Designing a nanobody against a bacterial pentapeptide repeat-containing protein

Target sequence: MKKINFMLLLFLCLTGQIFGYNPEDLGKLQNSKNCPKCDLSGANFYETDLQEADLSGAILHLANLRRANLSGADLSGAMLFRADLFGADLTNTNLMGAKFCNTILPFGSIAVKDC

Starting nanobody: QVQLQESGGGLVQAGGSLRLSCAASGRVSSSFTFGWFRQAPGKEREFVAAISLRDGSTNYADSVKGRFTISRDNAKNTVYLQMNSLKPEDTAVYYCAAEDIDYDGGPTRYWGQGTQVTVSS

Folding the sequences together gives this model.
């Protein structure tokens, strides 16, 4: 039991996917919308108001951003591998340098630019 | 640069139909996906429908499936939204938008100025 749990935990760490965000970083985003370089991997932002948020350099791999309001947000340099932005509002969103691989875009196209 | 001009909005009775047009000018390429968002008073902007210029594939919001049809005329760089069986809850400003899946700095999005659709009961 303990040995099996340790091996599972090690496997999850080595695959780079604990399938979860850093809870302190999520709290930072929820409290202030100020979360540069935050680890938000796999976080659920479905229909979430992220208007004008600072997410520059944020790690958003596998994040659910479906129908999120990202208008005016700063996503420059963000890491969006397998993120789902279907129906998201990207009006005036800064995406300079953001990384897209298997990323679902607001209209449903799949971006593979950075694979 | 791409510029988008919507047309075809107006007042219509519930159960009626309207056809919106979005004419694109400038550097339009087959990598673009065109679509529509709408914004009702006091609500956030929501996705309605989209069509790829590359392969003609379409996506629809669940609230409009079976009632709205998006189509394209690539020779005219124009996208159409046929809206049938209109309901009062379809009342909104409808915005045409375009996104490009093949750009170097992230998706580029272009927006029209919007056209009002009002559905009376």

The site combines strands and loops, mainly between target Phe86 and Lys113, and faces both the nanobody's framework and its three binding loops, CDR1 to CDR3. Numbering is sequential along each chain, not by an antibody scheme, and residues are the binder's unless marked as the target's. Each step mutates the parent sequence, the best design so far, and is compared with it. All structures and effects here are a model's predictions, untested by experiment.

Step 1. Problem: What do Gly35 to Asn in CDR1 and Asn59 to Ser in CDR2 do? Solution: The predicted effect is strongly negative, with no reliable binding orientation. Gly35 grazes target Phe107, while Asn59 rests against target Phe86 and hydrogen-bonds to the target's Phe107 backbone. Asparagine may crowd the ring, or serine may fall short of that bond.

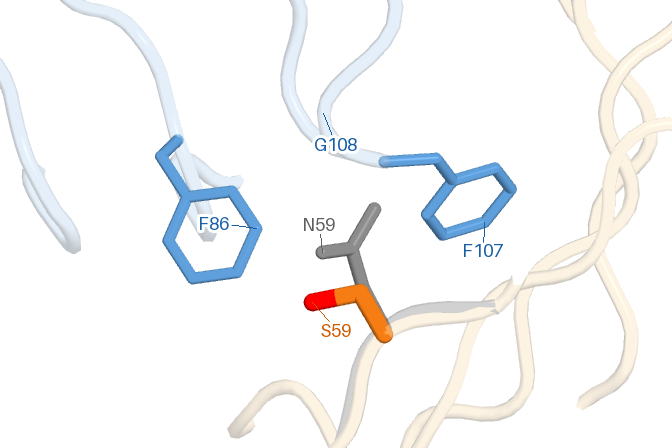
Asn59 (gray) to Ser (orange), overlaid on the parent's pose, with target Phe86, Phe107 and Gly108 in blue. Here and below, any dashes link polar atoms that lie close in one sampled model; the text counts only contacts that most of the models share.

Step 2. Problem: How does Asn59 to Tyr fare with Gly105 to Arg in CDR3? Solution: A much weaker binder is expected, and the model cannot place it confidently. Tyrosine removes the hydrogen-bonding amide, and arginine adds bulk where glycine skims target Leu95, Met96 and Gly97. Either could be responsible.

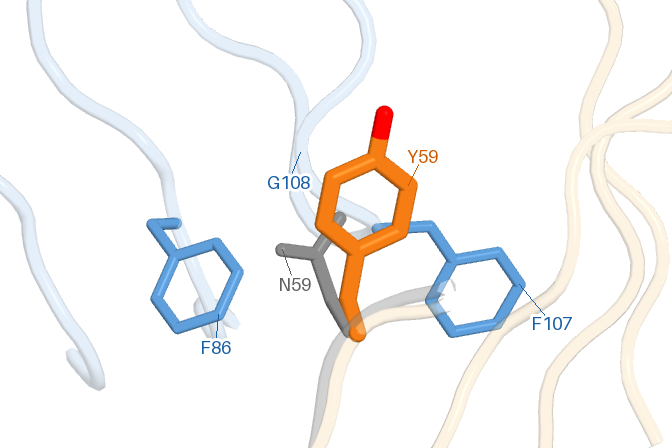
Asn59 to Tyr, overlaid on the parent's pose, near target Phe86 and Phe107.

Step 3. Problem: What about Ala97 to Tyr and Arg109 to Gln, both in CDR3? Solution: Binding is far less likely, by the model, and no convincing complex emerges. Ala97 lies against target Phe107 and Arg109 against target Leu90. A tyrosine ring plausibly overfills the space a methyl group occupies, though glutamine may contribute.

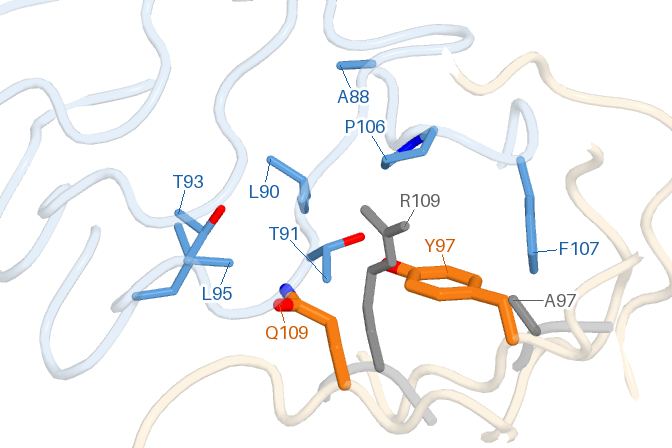
Ala97 to Tyr and Arg109 to Gln, with target Leu90 and Phe107.

Step 4. Problem: Within CDR1, what follows from Thr33 to Asp and Gly35 to Ser? Solution: The predicted effect is sharply negative, leaving the placement uncertain. Thr33 contacts target Phe107 and hydrogen-bonds to target Ser109. Aspartate may bring an unwelcome charge beside the ring, and serine takes space that glycine leaves free.

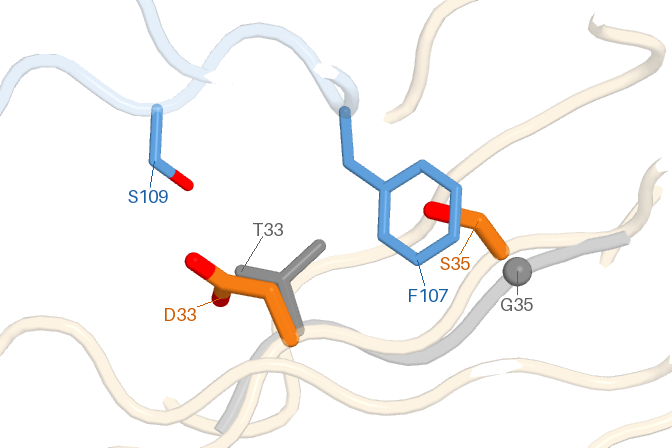
Thr33 to Asp and Gly35 to Ser, overlaid on the parent's pose, near target Phe107 and Ser109.

Step 5. Problem: Do Asp104 to Arg and Pro107 to Ala in CDR3 help or hurt? Solution: The predicted effect is about neutral, so the parent sequence stays. Asp104's backbone bond to target Lys113 goes, and arginine only brushes target Met96. As the binder shifts, alanine trades proline's contacts with target Leu95, Phe100 and Leu105 for target Leu90 and a backbone bond to target Asn92. Gains and losses seem to cancel.

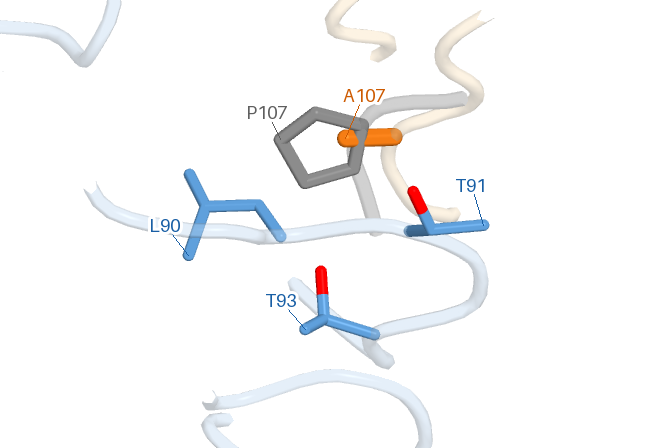
Pro107 to Ala near target Leu90, Thr91 and Thr93, with the parent overlaid on the new pose.

Step 6. Problem: What if CDR3 takes Glu99 to Asp and Gly105 to Leu? Solution: The variant is expected to be much weaker and has no dependable pose. Glu99 lies along target Leu105 and Phe107, hydrogen-bonding to the latter's backbone. Aspartate keeps the charge but may lack the reach, while leucine may crowd the target around Met96.

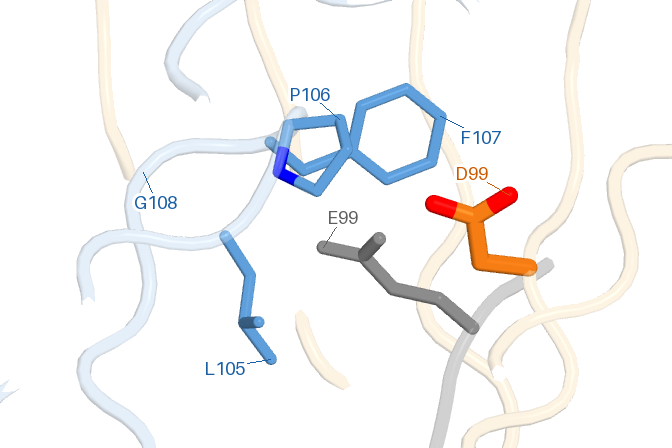
Glu99 to Asp, with target Leu105, Pro106 and Phe107.

Step 7. Problem: And Glu99 to Asp paired with Pro107 to Asp? Solution: By the model, this is far less likely to bind, and its position is unresolved. Besides shortening residue 99, it puts a carboxylate where proline meets target Leu95, Phe100 and Leu105, probably a costly setting for a charge.

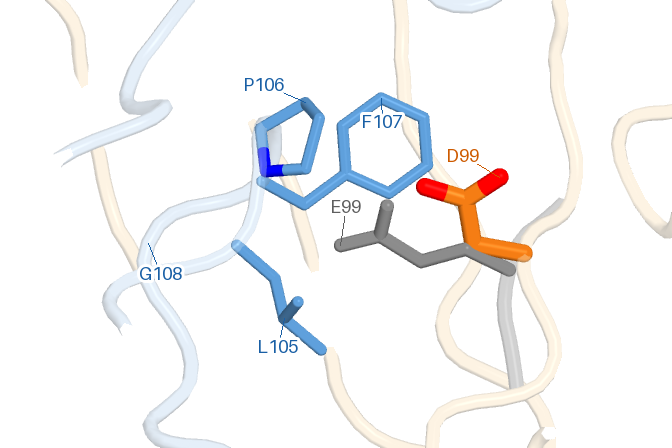
Glu99 to Asp beside target Leu105 through Gly108.

Step 8. Problem: How do Gly35 to Glu and Ala97 to Tyr behave together? Solution: Their predicted effect is heavily negative, with no trustworthy arrangement of the chains. Both original residues are tiny and border target Phe107, so larger ones may deny its ring room.

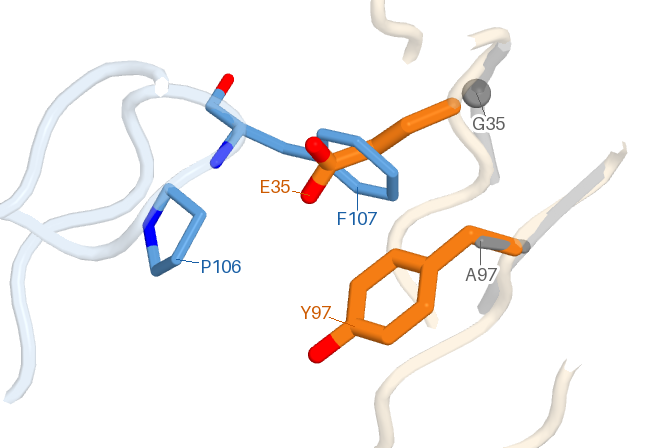
Gly35 to Glu and Ala97 to Tyr, overlaid on the parent's pose, near target Pro106 and Phe107.

Step 9. Problem: What comes of Gly35 to Ser with Ala98 to Arg in CDR3? Solution: A far weaker binder is expected, without a clear docking position. Both parent residues touch target Phe107 only lightly, so lost contacts explain little. Crowding or disturbed nanobody packing is possible.

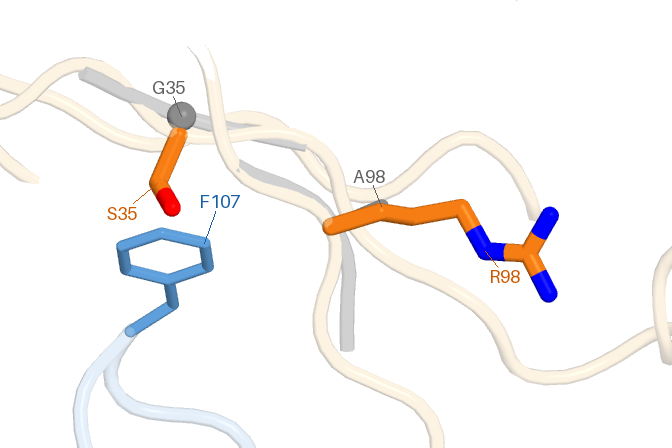
Gly35 to Ser and Ala98 to Arg, overlaid on the parent's pose, near target Phe107.

Step 10. Problem: In CDR2, what do Ala50 to Leu and Asn59 to Tyr bring? Solution: The model makes binding much less likely and settles on no complex. Ala50 sits against target Phe107, and Asn59 bonds to that residue's backbone. Two bulkier side chains may obstruct this close approach.

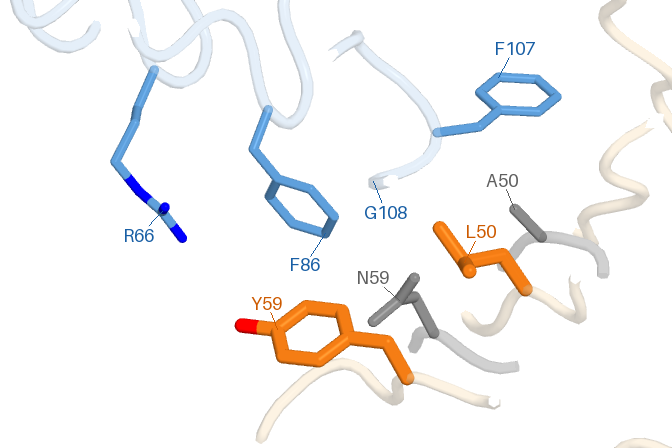
Ala50 to Leu and Asn59 to Tyr, with target Phe86 and Phe107.

Step 11. Problem: What of Ala50 to Val with Ala97 to Ser? Solution: The predicted effect is strongly negative, and the binding geometry is uncertain. Both alanines contact target Phe107, suggesting that even modest branching at 50, or polarity at 97, can upset the fit.

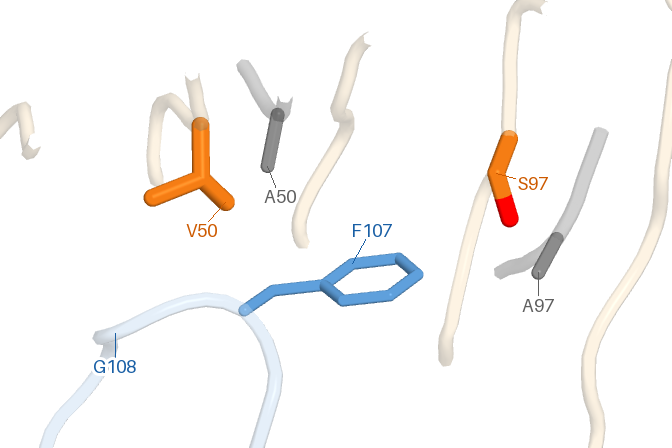
Ala50 to Val and Ala97 to Ser, with target Phe107 and Gly108.

Step 12. Problem: How do Phe34 to Ser in CDR1 and Gly105 to Thr fare? Solution: The variant is expected to be a weaker binder. Residue 34 still grazes target Phe107, but Thr105 makes no lasting contact and Pro107 leaves target Leu105. Threonine may reshape the loop, or losing phenylalanine may loosen the nanobody's core.

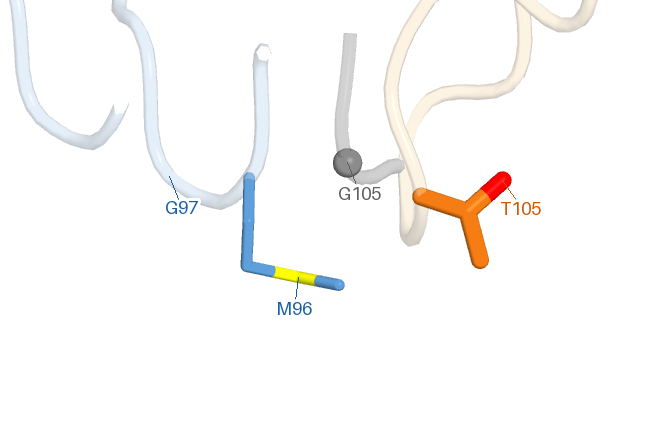
Gly105 to Thr, with target Met96 and Gly97.

Step 13. Problem: What happens with Asp102 to Arg and Pro107 to Val in CDR3? Solution: The predicted effect is positive, and this becomes the parent sequence. Arg102 brushes target Leu95, where aspartate has no stable contact. Valine keeps target Leu95, exchanges target Phe100 and Leu105 for Leu90, and pairs backbones with target Asn92, perhaps using the amide hydrogen that proline lacks. The binder also shifts: Thr33 loses its hydrogen bond, and framework Glu44 leaves target Asp49, forming a salt bridge with target Arg67 but nearing like-charged target Glu47. Neither mutation can be credited alone.

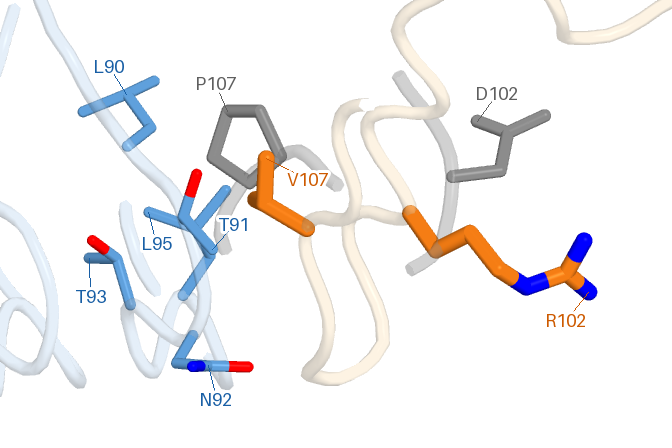
Asp102 to Arg and Pro107 to Val near target Leu90, Asn92 and Leu95, with the earlier binder overlaid on the new pose.

Step 14. Problem: Where do Val107 to Ala and Arg109 to Ser lead? Solution: Binding is less likely, by the model. Alanine retains valine's partners and adds a backbone bond to target Thr93. Serine bonds to target Thr91 but gives up arginine's hold on the target's Ala88 backbone and Phe107. The extra hydrogen bonds apparently do not repay the lost side-chain bulk.

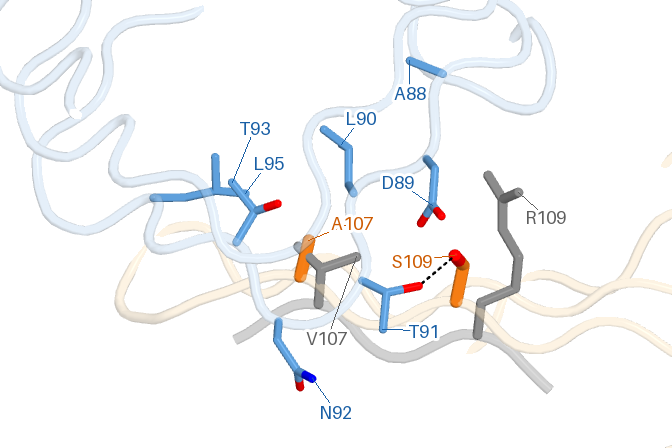
Val107 to Ala and Arg109 to Ser, with target Ala88, Leu90, Thr91 and Thr93.

Step 15. Problem: What do Ala98 to Ile and Arg109 to Thr produce? Solution: The predicted effect is negative. Residue 98 still skims target Phe107. Threonine only grazes that residue and loses the bond to target Ala88, while Asn59 parts from target Gly108. Arginine's reach may matter, though isoleucine could share responsibility.

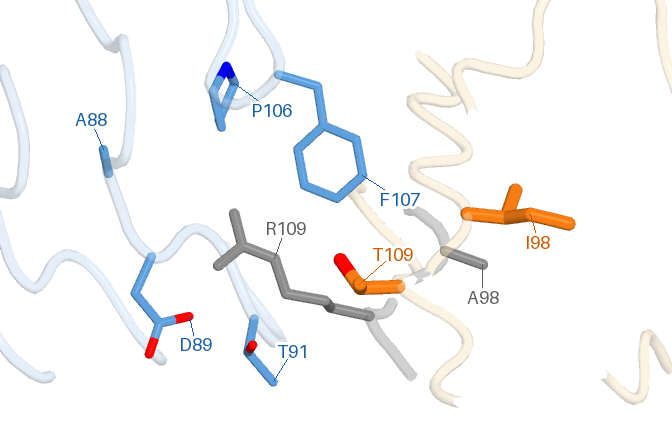
Ala98 to Ile and Arg109 to Thr, with target Ala88 and Phe107.

Step 16. Problem: How about Ala50 to Ser with Gly106 to Lys in CDR3? Solution: A stronger binder is expected, and both mutations are carried forward. Ala50 by now only brushes target Phe107, whereas serine rests against it and hydrogen-bonds to its backbone. Lysine extends glycine's faint contact with target Thr93 across target Asn92 to Asn94. Val107 gains a backbone bond to target Thr93, although Ile101 leaves target Leu105. The compact hydroxyl and the long side chain may both help.

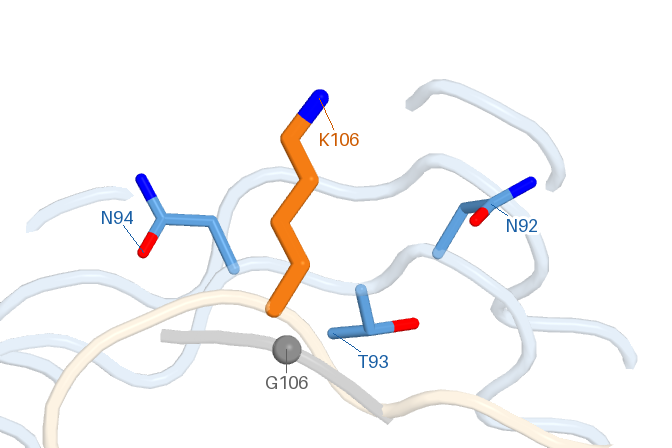
Gly106 to Lys, with target Asn92, Thr93 and Asn94.

Step 17. Problem: What results from Glu99 to Leu and Tyr103 to Lys in CDR3? Solution: The design is far less likely to bind, by the model, and cannot be reliably positioned. Glu99 contacts target Pro106 and Phe107, and Tyr103 contacts target Phe100 and Lys113. Branched leucine may fit poorly, while lysine replaces aromatic packing with possible charge repulsion.

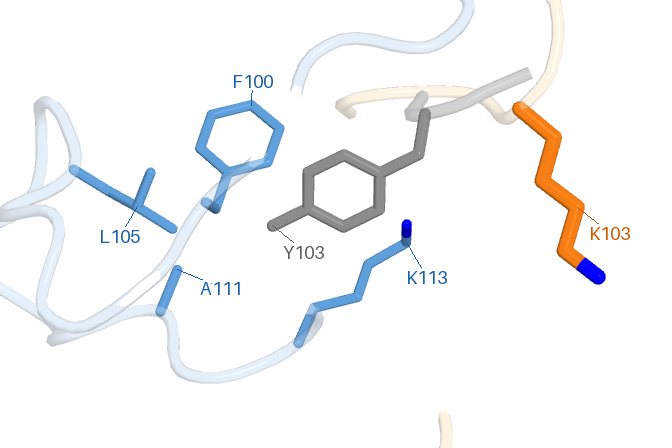
Tyr103 to Lys, with target Phe100 and Lys113.

Step 18. Problem: What do Asn59 to Pro in CDR2 and Thr108 to Ser in CDR3 do? Solution: The predicted effect is positive, and both join the parent sequence. Residue 59 touches target Gly108 before and after, and residue 108 has no steady partner in either form. Ile101 regains target Leu105, but the mutated residues' own contacts do not explain the gain.

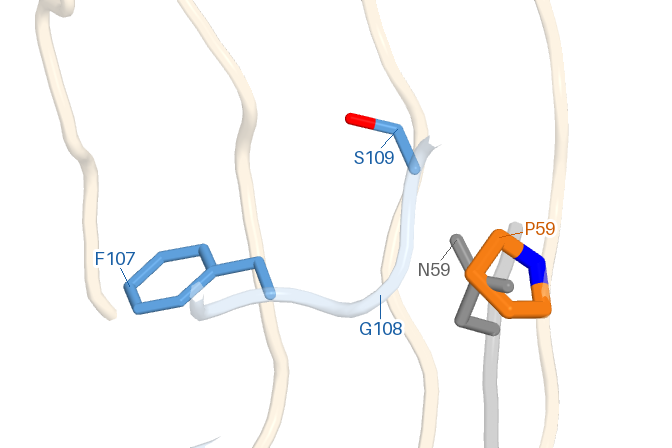
Asn59 to Pro, with target Phe107, Gly108 and Ser109.

The best design overall: QVQLQESGGGLVQAGGSLRLSCAASGRVSSSFTFGWFRQAPGKEREFVASISLRDGSTPYADSVKGRFTISRDNAKNTVYLQMNSLKPEDTAVYYCAAEDIRYDGKVSRYWGQGTQVTVSS

It carries Ala50 to Ser, Asn59 to Pro, Asp102 to Arg, Gly106 to Lys, Pro107 to Val and Thr108 to Ser. Its interface is confidently modelled, and it is expected to be a much stronger binder than the start.

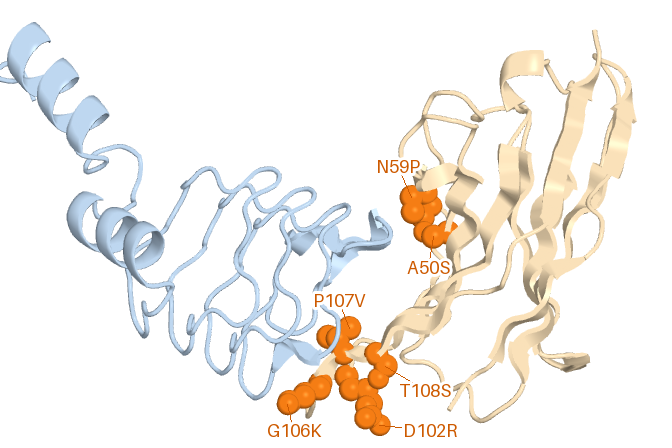
The final complex, with the target pale blue, the binder pale orange and mutated side chains as orange spheres.

What does this target want? The predictions favor a close-fitting pocket around target Phe107, lined by Thr33, aromatic Phe37 and Phe47, small Ser50 and Ala97, and long Glu99 and Arg109. They also favor a CDR3 whose backbone pairs with target Asn92, Thr93 and Leu95, with Lys106 lying alongside and hydrophobic Val107 against target Leu90 and Leu95. Ile101 and Tyr103 cover target Leu105 and Phe100.

Because the mutations come in pairs, single-position rules remain inferences. The predictions argue against replacing Gly35 or Gly105, enlarging residues 97 and 98, putting bulky hydrophobic groups at 50, shortening Glu99 or Arg109, and introducing charge at 33, 103 or 107.